# Side-chain preferences of a minibinder against ribonuclease VapC

A tryptophan on one helix of the bacterial ribonuclease VapC is the most distinctive residue of this binding site, which also contains phenylalanines, leucines and several charged side chains. The binder is a helical protein of 79 residues. All structures are computed, and each mutation's effect is deduced from how a structure predictor rates the interface, not from measurement.

Target sequence: MYLIDTNVISELRKRDRANPGVLAFFRQAENSEAALYLSAVTVGELRRGVELIRHRGDALQADSLEAWLTSVLTDFARSILPIDHDVSQVWGRLRVPHPEHALDKLIAATALIHGLTVVTRNVDDFSGCRVPVLNPFN

Starting binder: SIEPISAGLMYLLIFLFLWLFATGKAGDEAIVRAVASAPSSREAFEIFMDYLDRNANEDNRELTEEIKDELRDFFYGPR

Backbone model:
Amino acid sequence: MYLIDTNVISELRKRDRANPGVLAFFRQAENSEAALYLSAVTVGELRRGVELIRHRGDALQADSLEAWLTSVLTDFARSILPIDHDVSQVWGRLRVPHPEHALDKLIAATALIHGLTVVTRNVDDFSGCRVPVLNPFN
Amino acid sequence: SIEPISAGLMYLLIFLFLWLFATGKAGDEAIVRAVASAPSSREAFEIFMDYLDRNANEDNRELTEEIKDELRDFFYGPR
Repeated sequence: MYLIDTNVISELRKRDRANPGVLAFFRQAENSEAALYLSAVTVGELRRGVELIRHRGDALQADSLEAWLTSVLTDFARSILPIDHDVSQVWGRLRVPHPEHALDKLIAATALIHGLTVVTRNVDDFSGCRVPVLNPFN
Repeated sequence: SIEPISAGLMYLLIFLFLWLFATGKAGDEAIVRAVASAPSSREAFEIFMDYLDRNANEDNRELTEEIKDELRDFFYGPR
């Protein structure tokens, strides 16, 4: 069972072919009927991306991304894991003695509460969190 | 309640977004809902492939064929 980090979603969104390791991970996950989840942090990152494009003045592109994000949130809300008080408590523990990479530690806290493996490019950002991490990138 | 997403469905929705955005159809909620509500990722794939066939035209032909090839490779390719 896997928690997919934003950088893996970003890799799949590329117009060009995605990283072969990431594609292989998704094929293996499909064939094994693996359960995938998203973090509320990923939703925040996707929203931030829309707001950046809107801030730059590309309103048509921002409106298109807005429509997509709204559809994803409506149709897959149940696969987006919330940040509740249990996750928040684990998050607080993970930031002592090392407070850096706070958002990655929030993803790690979500994965620990739900017994998930984090799928991400940035394995080093999760070191010390005692959470299983998989880098599918080749 | 919390429910997982399948890898196949996540992959399909990413390509659906790419196609809808590139063709100016980002507001087509009906196809997004049909794909997302399919009983399986295989049925979602068939729904999306049929939608691509019905909406293909001279302006989107190259992108449409690229996406169809990627989806066939994912769903029919080696395991």

Mutations always refer to the binder. Each mutant is made from, and compared with, the baseline, meaning the best design up to that point.

## 1. M10R

M10R is predicted to bind far more weakly than the start. In the binder's first helix, M10 rests against target I4, F26, L36 and L38, whereas the mutant has no reliable placement. Burying a charge among these nonpolar side chains is probably too costly.

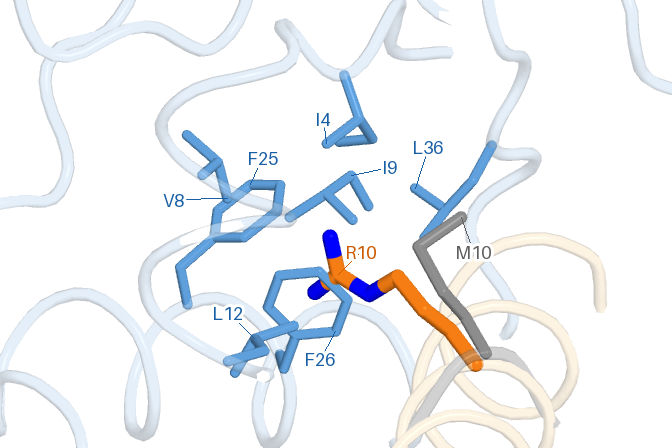
M10R overlaid on the baseline pose, with the old side chain gray, the new one orange, and target residues including I4, F26 and L36 blue. These views use one predicted model apiece and draw its polar contacts as dashes; the text follows the consensus of the predictions, so the two can differ.

## 2. P4Y and F21N

Together, P4Y and F21N rank far below the baseline. The proline, in the binder's opening loop, contacts target A35 and Y37, while the first-helix phenylalanine meets target Q61 and S64. The mutant's pose is uncertain, and the loss of proline's rigidity cannot be separated from the loss of the aromatic ring.

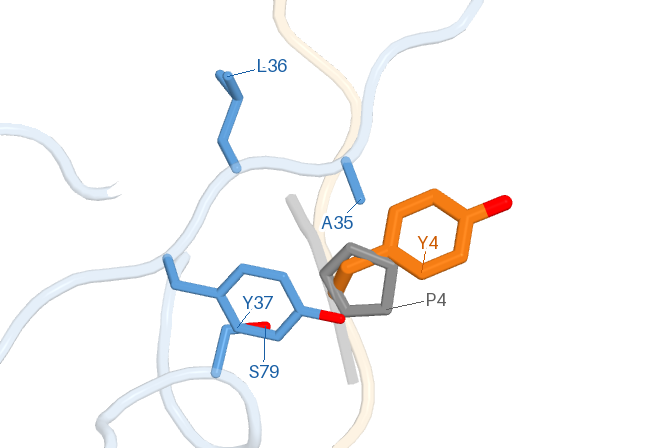
P4Y beside target A35, L36, Y37 and S79.

## 3. I5Y

Predicted binding is much weaker with I5Y. The loop isoleucine lies against target L36, F76 and S79, and its backbone hydrogen-bonds to L36 and S79. Tyrosine keeps all of this and also reaches target L38, so the contacts do not explain the drop. Its ring may simply fit the space poorly.

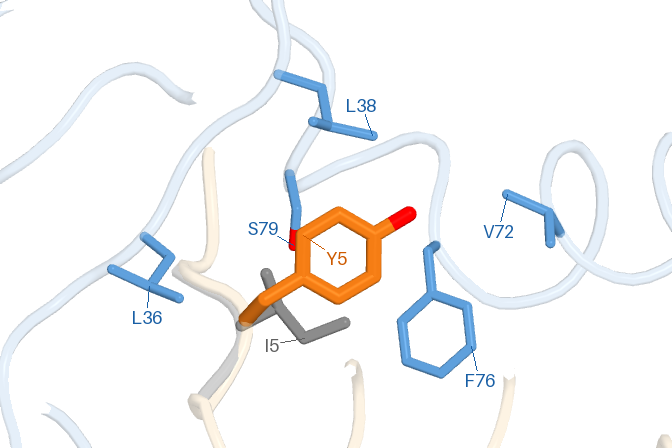
I5Y among target L36, L38, V72, F76 and S79.

## 4. F21I

F21I is predicted to bind more tightly and becomes the baseline. Where phenylalanine touches the polar target residues Q61 and S64, isoleucine meets target W68, whose broad ring is plausibly a better partner for a hydrophobic side chain. Changes elsewhere may contribute: binder A7 reaches target L36, and target R15 gains contact with binder I67 and a salt bridge with binder E70.

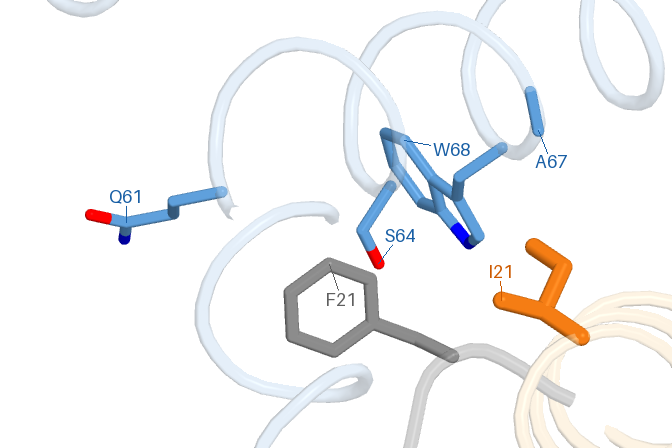
F21I with target Q61, S64, A67 and W68.

## 5. I2E and F74W

The mutant carrying I2E and F74W scores far below the new baseline. Binder I2, in the opening loop, normally covers target Y37 and L81. Binder F74, in the fourth helix, lies against target F26, R27 and E30. No dependable pose emerges, and either the charge on a nonpolar patch or the larger ring could be responsible.

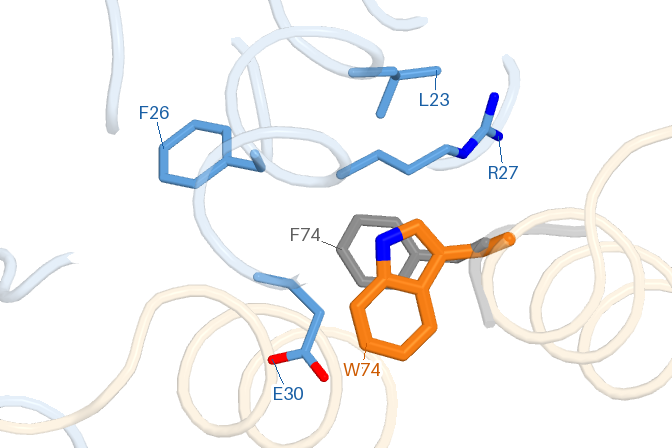
F74W near target L23, F26, R27 and E30.

## 6. F74I

F74I is predicted to diminish binding sharply. Isoleucine retains the phenylalanine's neighbours and adds target L23, but the backbone hydrogen bond to target R27 disappears. Despite some gains elsewhere, binder F15, L18 and E66 all lose hold of target R15, suggesting that the flat ring helps to seat the surrounding helices.

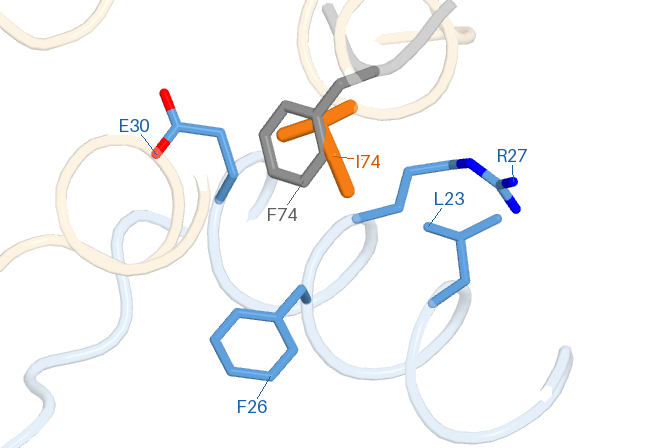
F74I facing target L23, F26, R27 and E30.

## 7. L13Y and F74Y

With L13Y and F74Y, predicted binding is far weaker. In the baseline, first-helix L13 touches target F76, and binder F74 sits by target F26. Both mutations bring a hydroxyl and extra bulk to these hydrophobic contacts, but the modelled complex is too uncertain to show which matters.

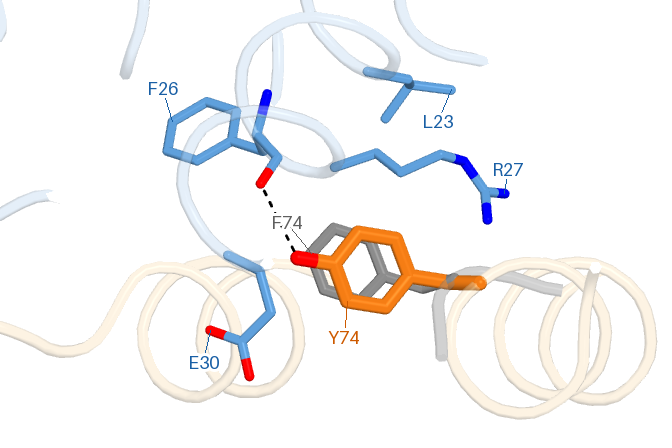
F74Y alongside target L23, F26, R27 and E30.

## 8. F17Y

F17Y ranks lower than the baseline. The first-helix phenylalanine contacts target W68, S71 and V72. Tyrosine gains hydrogen bonds to target D75 and the S71 backbone but leaves W68, and binder A7 parts from target L36. The new bonds apparently do not repay the lost packing.

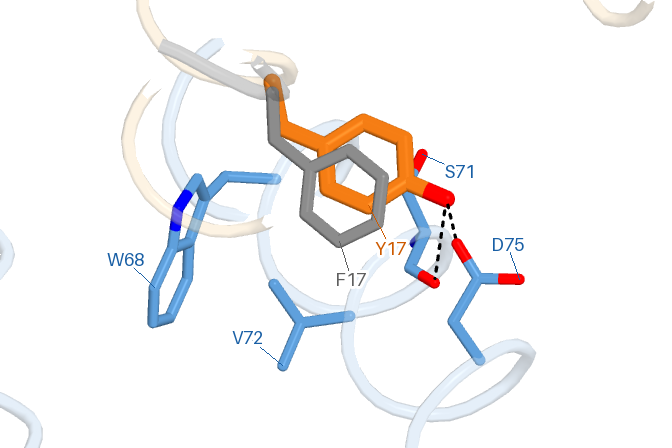
F17Y with target W68, S71, V72 and D75.

## 9. A7K and L63F

Combining A7K with L63F is predicted to weaken binding greatly. The small first-helix alanine fits among target F26, A29, E30 and L36, while the fourth-helix leucine only grazes target R15. The mutant cannot be placed reliably. Crowding by the long, charged lysine is a plausible cause, although it is not tested alone.

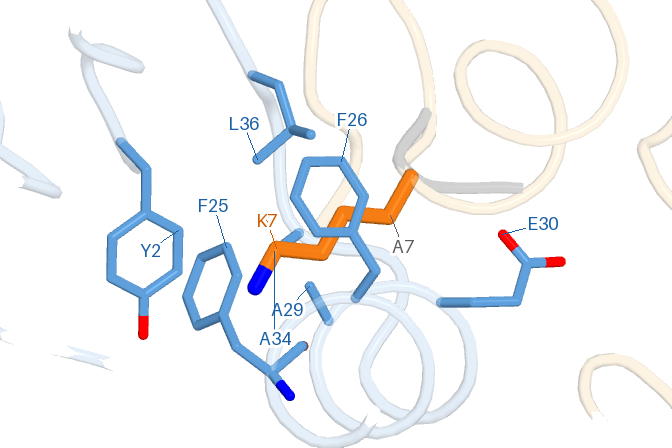
A7K superimposed on the baseline pose, amid target residues including F26, A29, E30 and L36.

## 10. E3W and I5T

E3W with I5T scores far below the baseline. Binder E3 forms a salt bridge with target R78 and backbone hydrogen bonds to R78 and S79, while binder I5 packs against target L36 and F76. Tryptophan removes the charge and threonine offers less nonpolar surface, but without a trustworthy pose their roles remain unresolved.

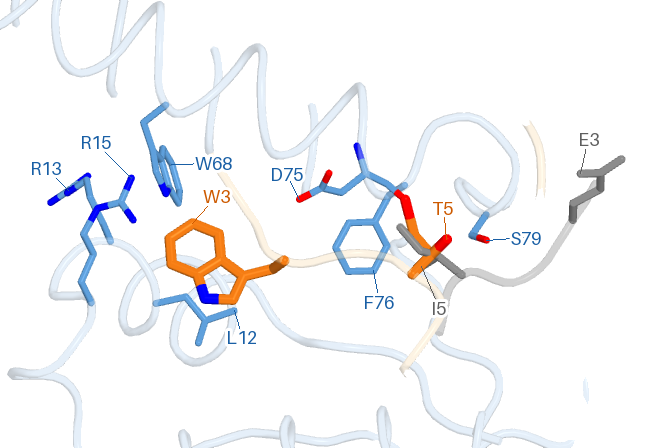
I5T and E3W, shown with target residues including W68, D75, F76 and S79.

## 11. F17Y and F74E

Pairing F17Y with F74E gives much weaker predicted binding. The original rings contact target W68 and F26, respectively, and the mutant's own contacts are uncertain. F17Y is already unfavorable alone, and a glutamate near target E30 may add charge repulsion to the loss of aromatic packing.

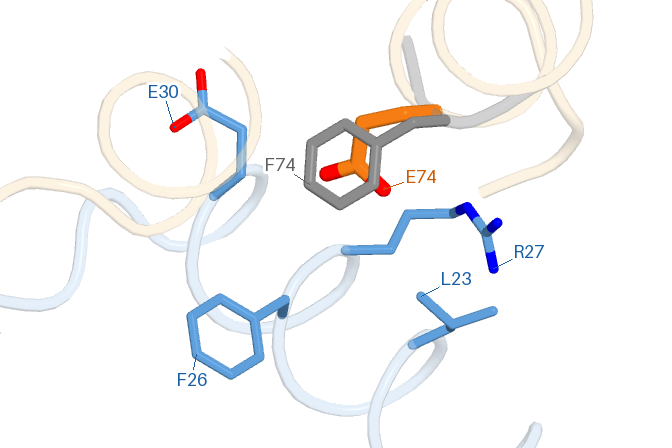
F74E overlaid on the baseline pose, beside target L23, F26, R27 and E30.

## 12. F17L and L18F

The double mutant F17L and L18F ranks far lower. Binder residue 17 keeps target W68 but trades S71 and V72 for L65, while its neighbour at 18 keeps target R15 and loses R13. Binder F15, I67 and E70 also disengage from R15. New contacts appear elsewhere, so the swap seems to shift the binder into a less favorable position.

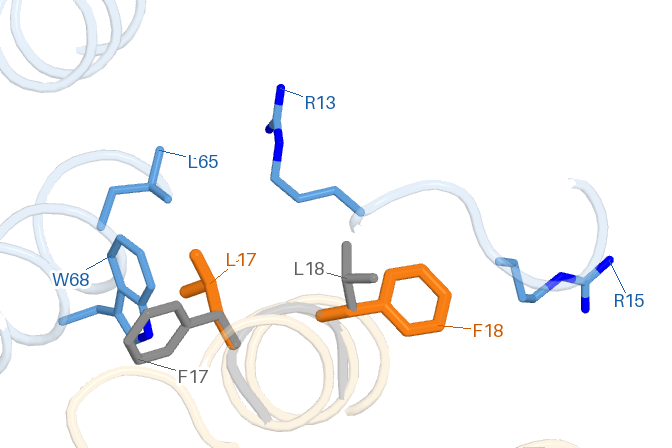
F17L and L18F with target R13, R15, L65 and W68, the baseline binder overlaid on the new pose.

## 13. S1W

S1W is predicted to bind much more weakly. Both serine and tryptophan merely brush target R78 from the binder's tip, so local contacts offer no explanation. Farther away, binder A7 loses target L36, binder I67 loses target R15, and binder F74 loses its backbone bond to target R27, which may reflect an indirect effect.

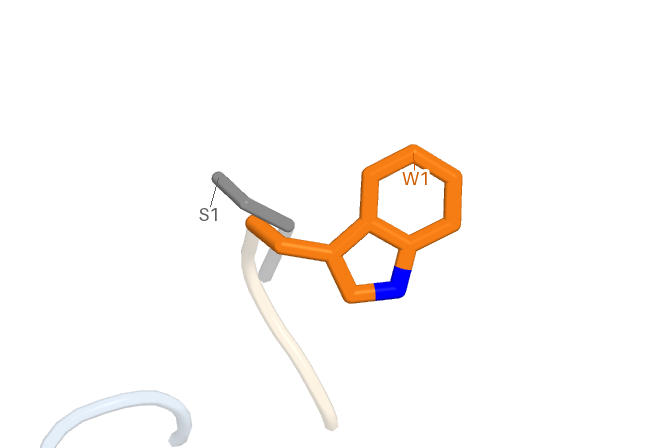
S1W, with no target residue near enough to be drawn.

## 14. E3N and F17R

E3N and F17R together are predicted to boost binding, and both join F21I in the baseline. Asparagine gives up the salt bridge and packing with target R78 but preserves the backbone bonds to R78 and S79. Arginine leaves target W68 and V72, stays against S71 and forms a salt bridge with D75. That charge pairing may compensate for lost packing better than tyrosine's neutral hydrogen bonds, though neither mutation is isolated.

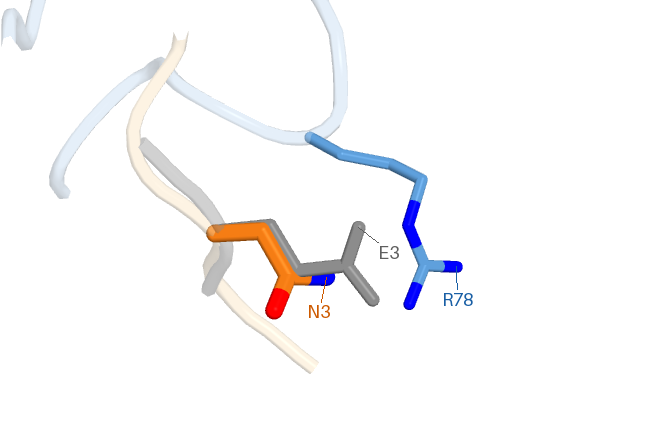
E3N next to target R78.

## 15. G8N and I21T

Predicted binding falls steeply with G8N and I21T. In the baseline, the first-helix glycine makes a backbone hydrogen bond to target E30, and the isoleucine covers target A67 and W68. The mutant finds no convincing pose. Asparagine could obstruct the close approach that glycine allows, or threonine could be too small and polar for the tryptophan.

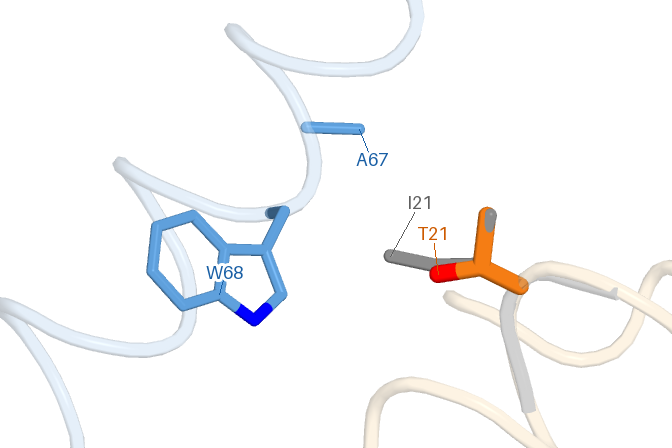
I21T superimposed on the baseline pose, by target A67 and W68.

## 16. F74W

On its own, F74W scores below the baseline. Tryptophan contacts target F26, R27 and E30 just as phenylalanine does, but binder E70 loses its hydrogen bond to the target D16 backbone, and binder F75 leaves target E30. The larger ring may nudge the fourth helix out of place.

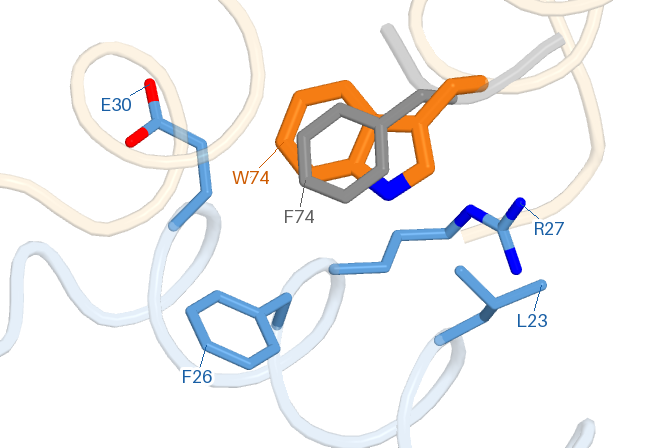
F74W against target L23, F26, R27 and E30.

## 17. N3V

N3V leaves predicted binding about the same, so the baseline keeps asparagine. Valine makes the same backbone hydrogen bonds to target R78 and S79. An interaction carried by the main chain would explain why polar and nonpolar side chains serve equally here.

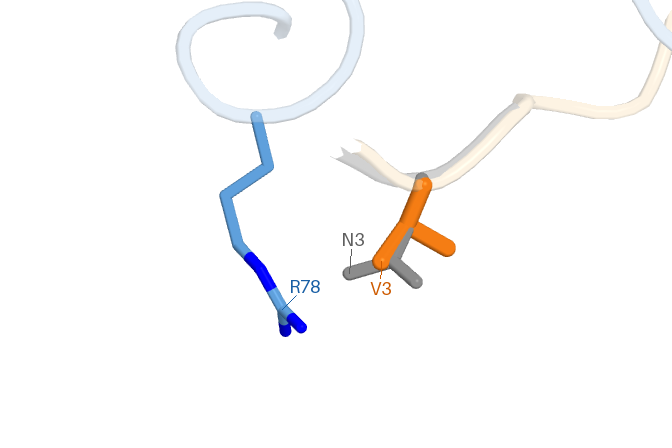
N3V beside target R78.

## 18. F75I

F75I ranks roughly level with the baseline and is not carried forward. The fourth-helix phenylalanine touches target E30, whereas isoleucine has no consistent partner. The bond from binder E70 to the target D16 backbone also goes. Both contacts thus appear dispensable, so their loss alone is unlikely to explain the F74W result.

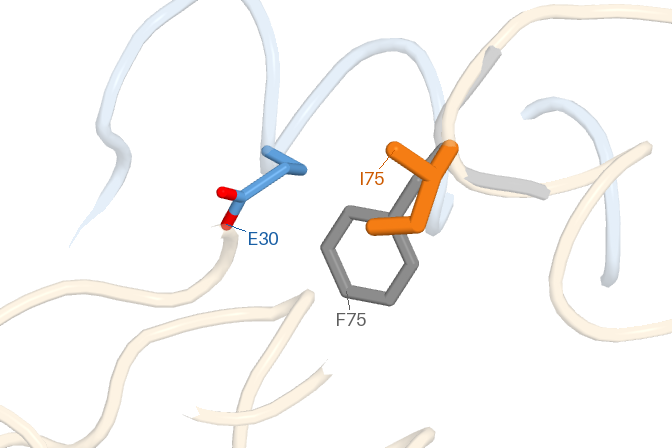
F75I near target E30.

## The final design and what VapC wants

The best design is mutant 14, which carries E3N, F17R and F21I and is predicted to bind far more tightly than the start, with a confidently modelled interface.

Final binder: SINPISAGLMYLLIFLRLWLIATGKAGDEAIVRAVASAPSSREAFEIFMDYLDRNANEDNRELTEEIKDELRDFFYGPR

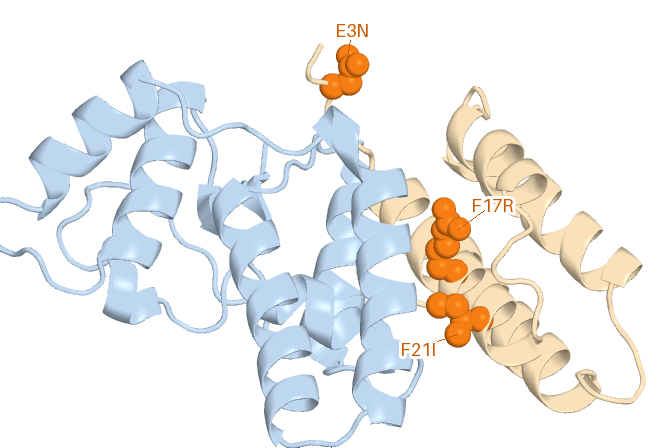
The final complex, with the target pale blue, the binder pale orange, and the side chains changed by E3N, F17R and F21I as orange spheres.

The predictions favor a closely fitted hydrophobic centre. Binder I5 and M10 together cover target F26, L36, L38 and F76, flanked by the binder's small A7 and aliphatic L13. At binder position 74, phenylalanine is preferred to both isoleucine and tryptophan against target F26, R27 and E30. The opening loop attaches through backbone hydrogen bonds to target L36, R78 and S79.

Around this centre, the predictions favor isoleucine at binder position 21 against target W68. Arginine at 17 opposite target D75 also appears suitable, with the caveat that it is assessed only alongside E3N. Acidic binder residues complement the target's arginines, E66 and E70 pairing with R15 and D73 with R27, although none is mutated directly. Binder positions 3 and 75 allow some latitude.

The changes to avoid, on these predictions, are a buried charge at position 10, a bulky ring at 5 or 1, and tyrosine at 17. Added contacts do not by themselves signal stronger predicted binding, and the fit of each side chain seems to matter more.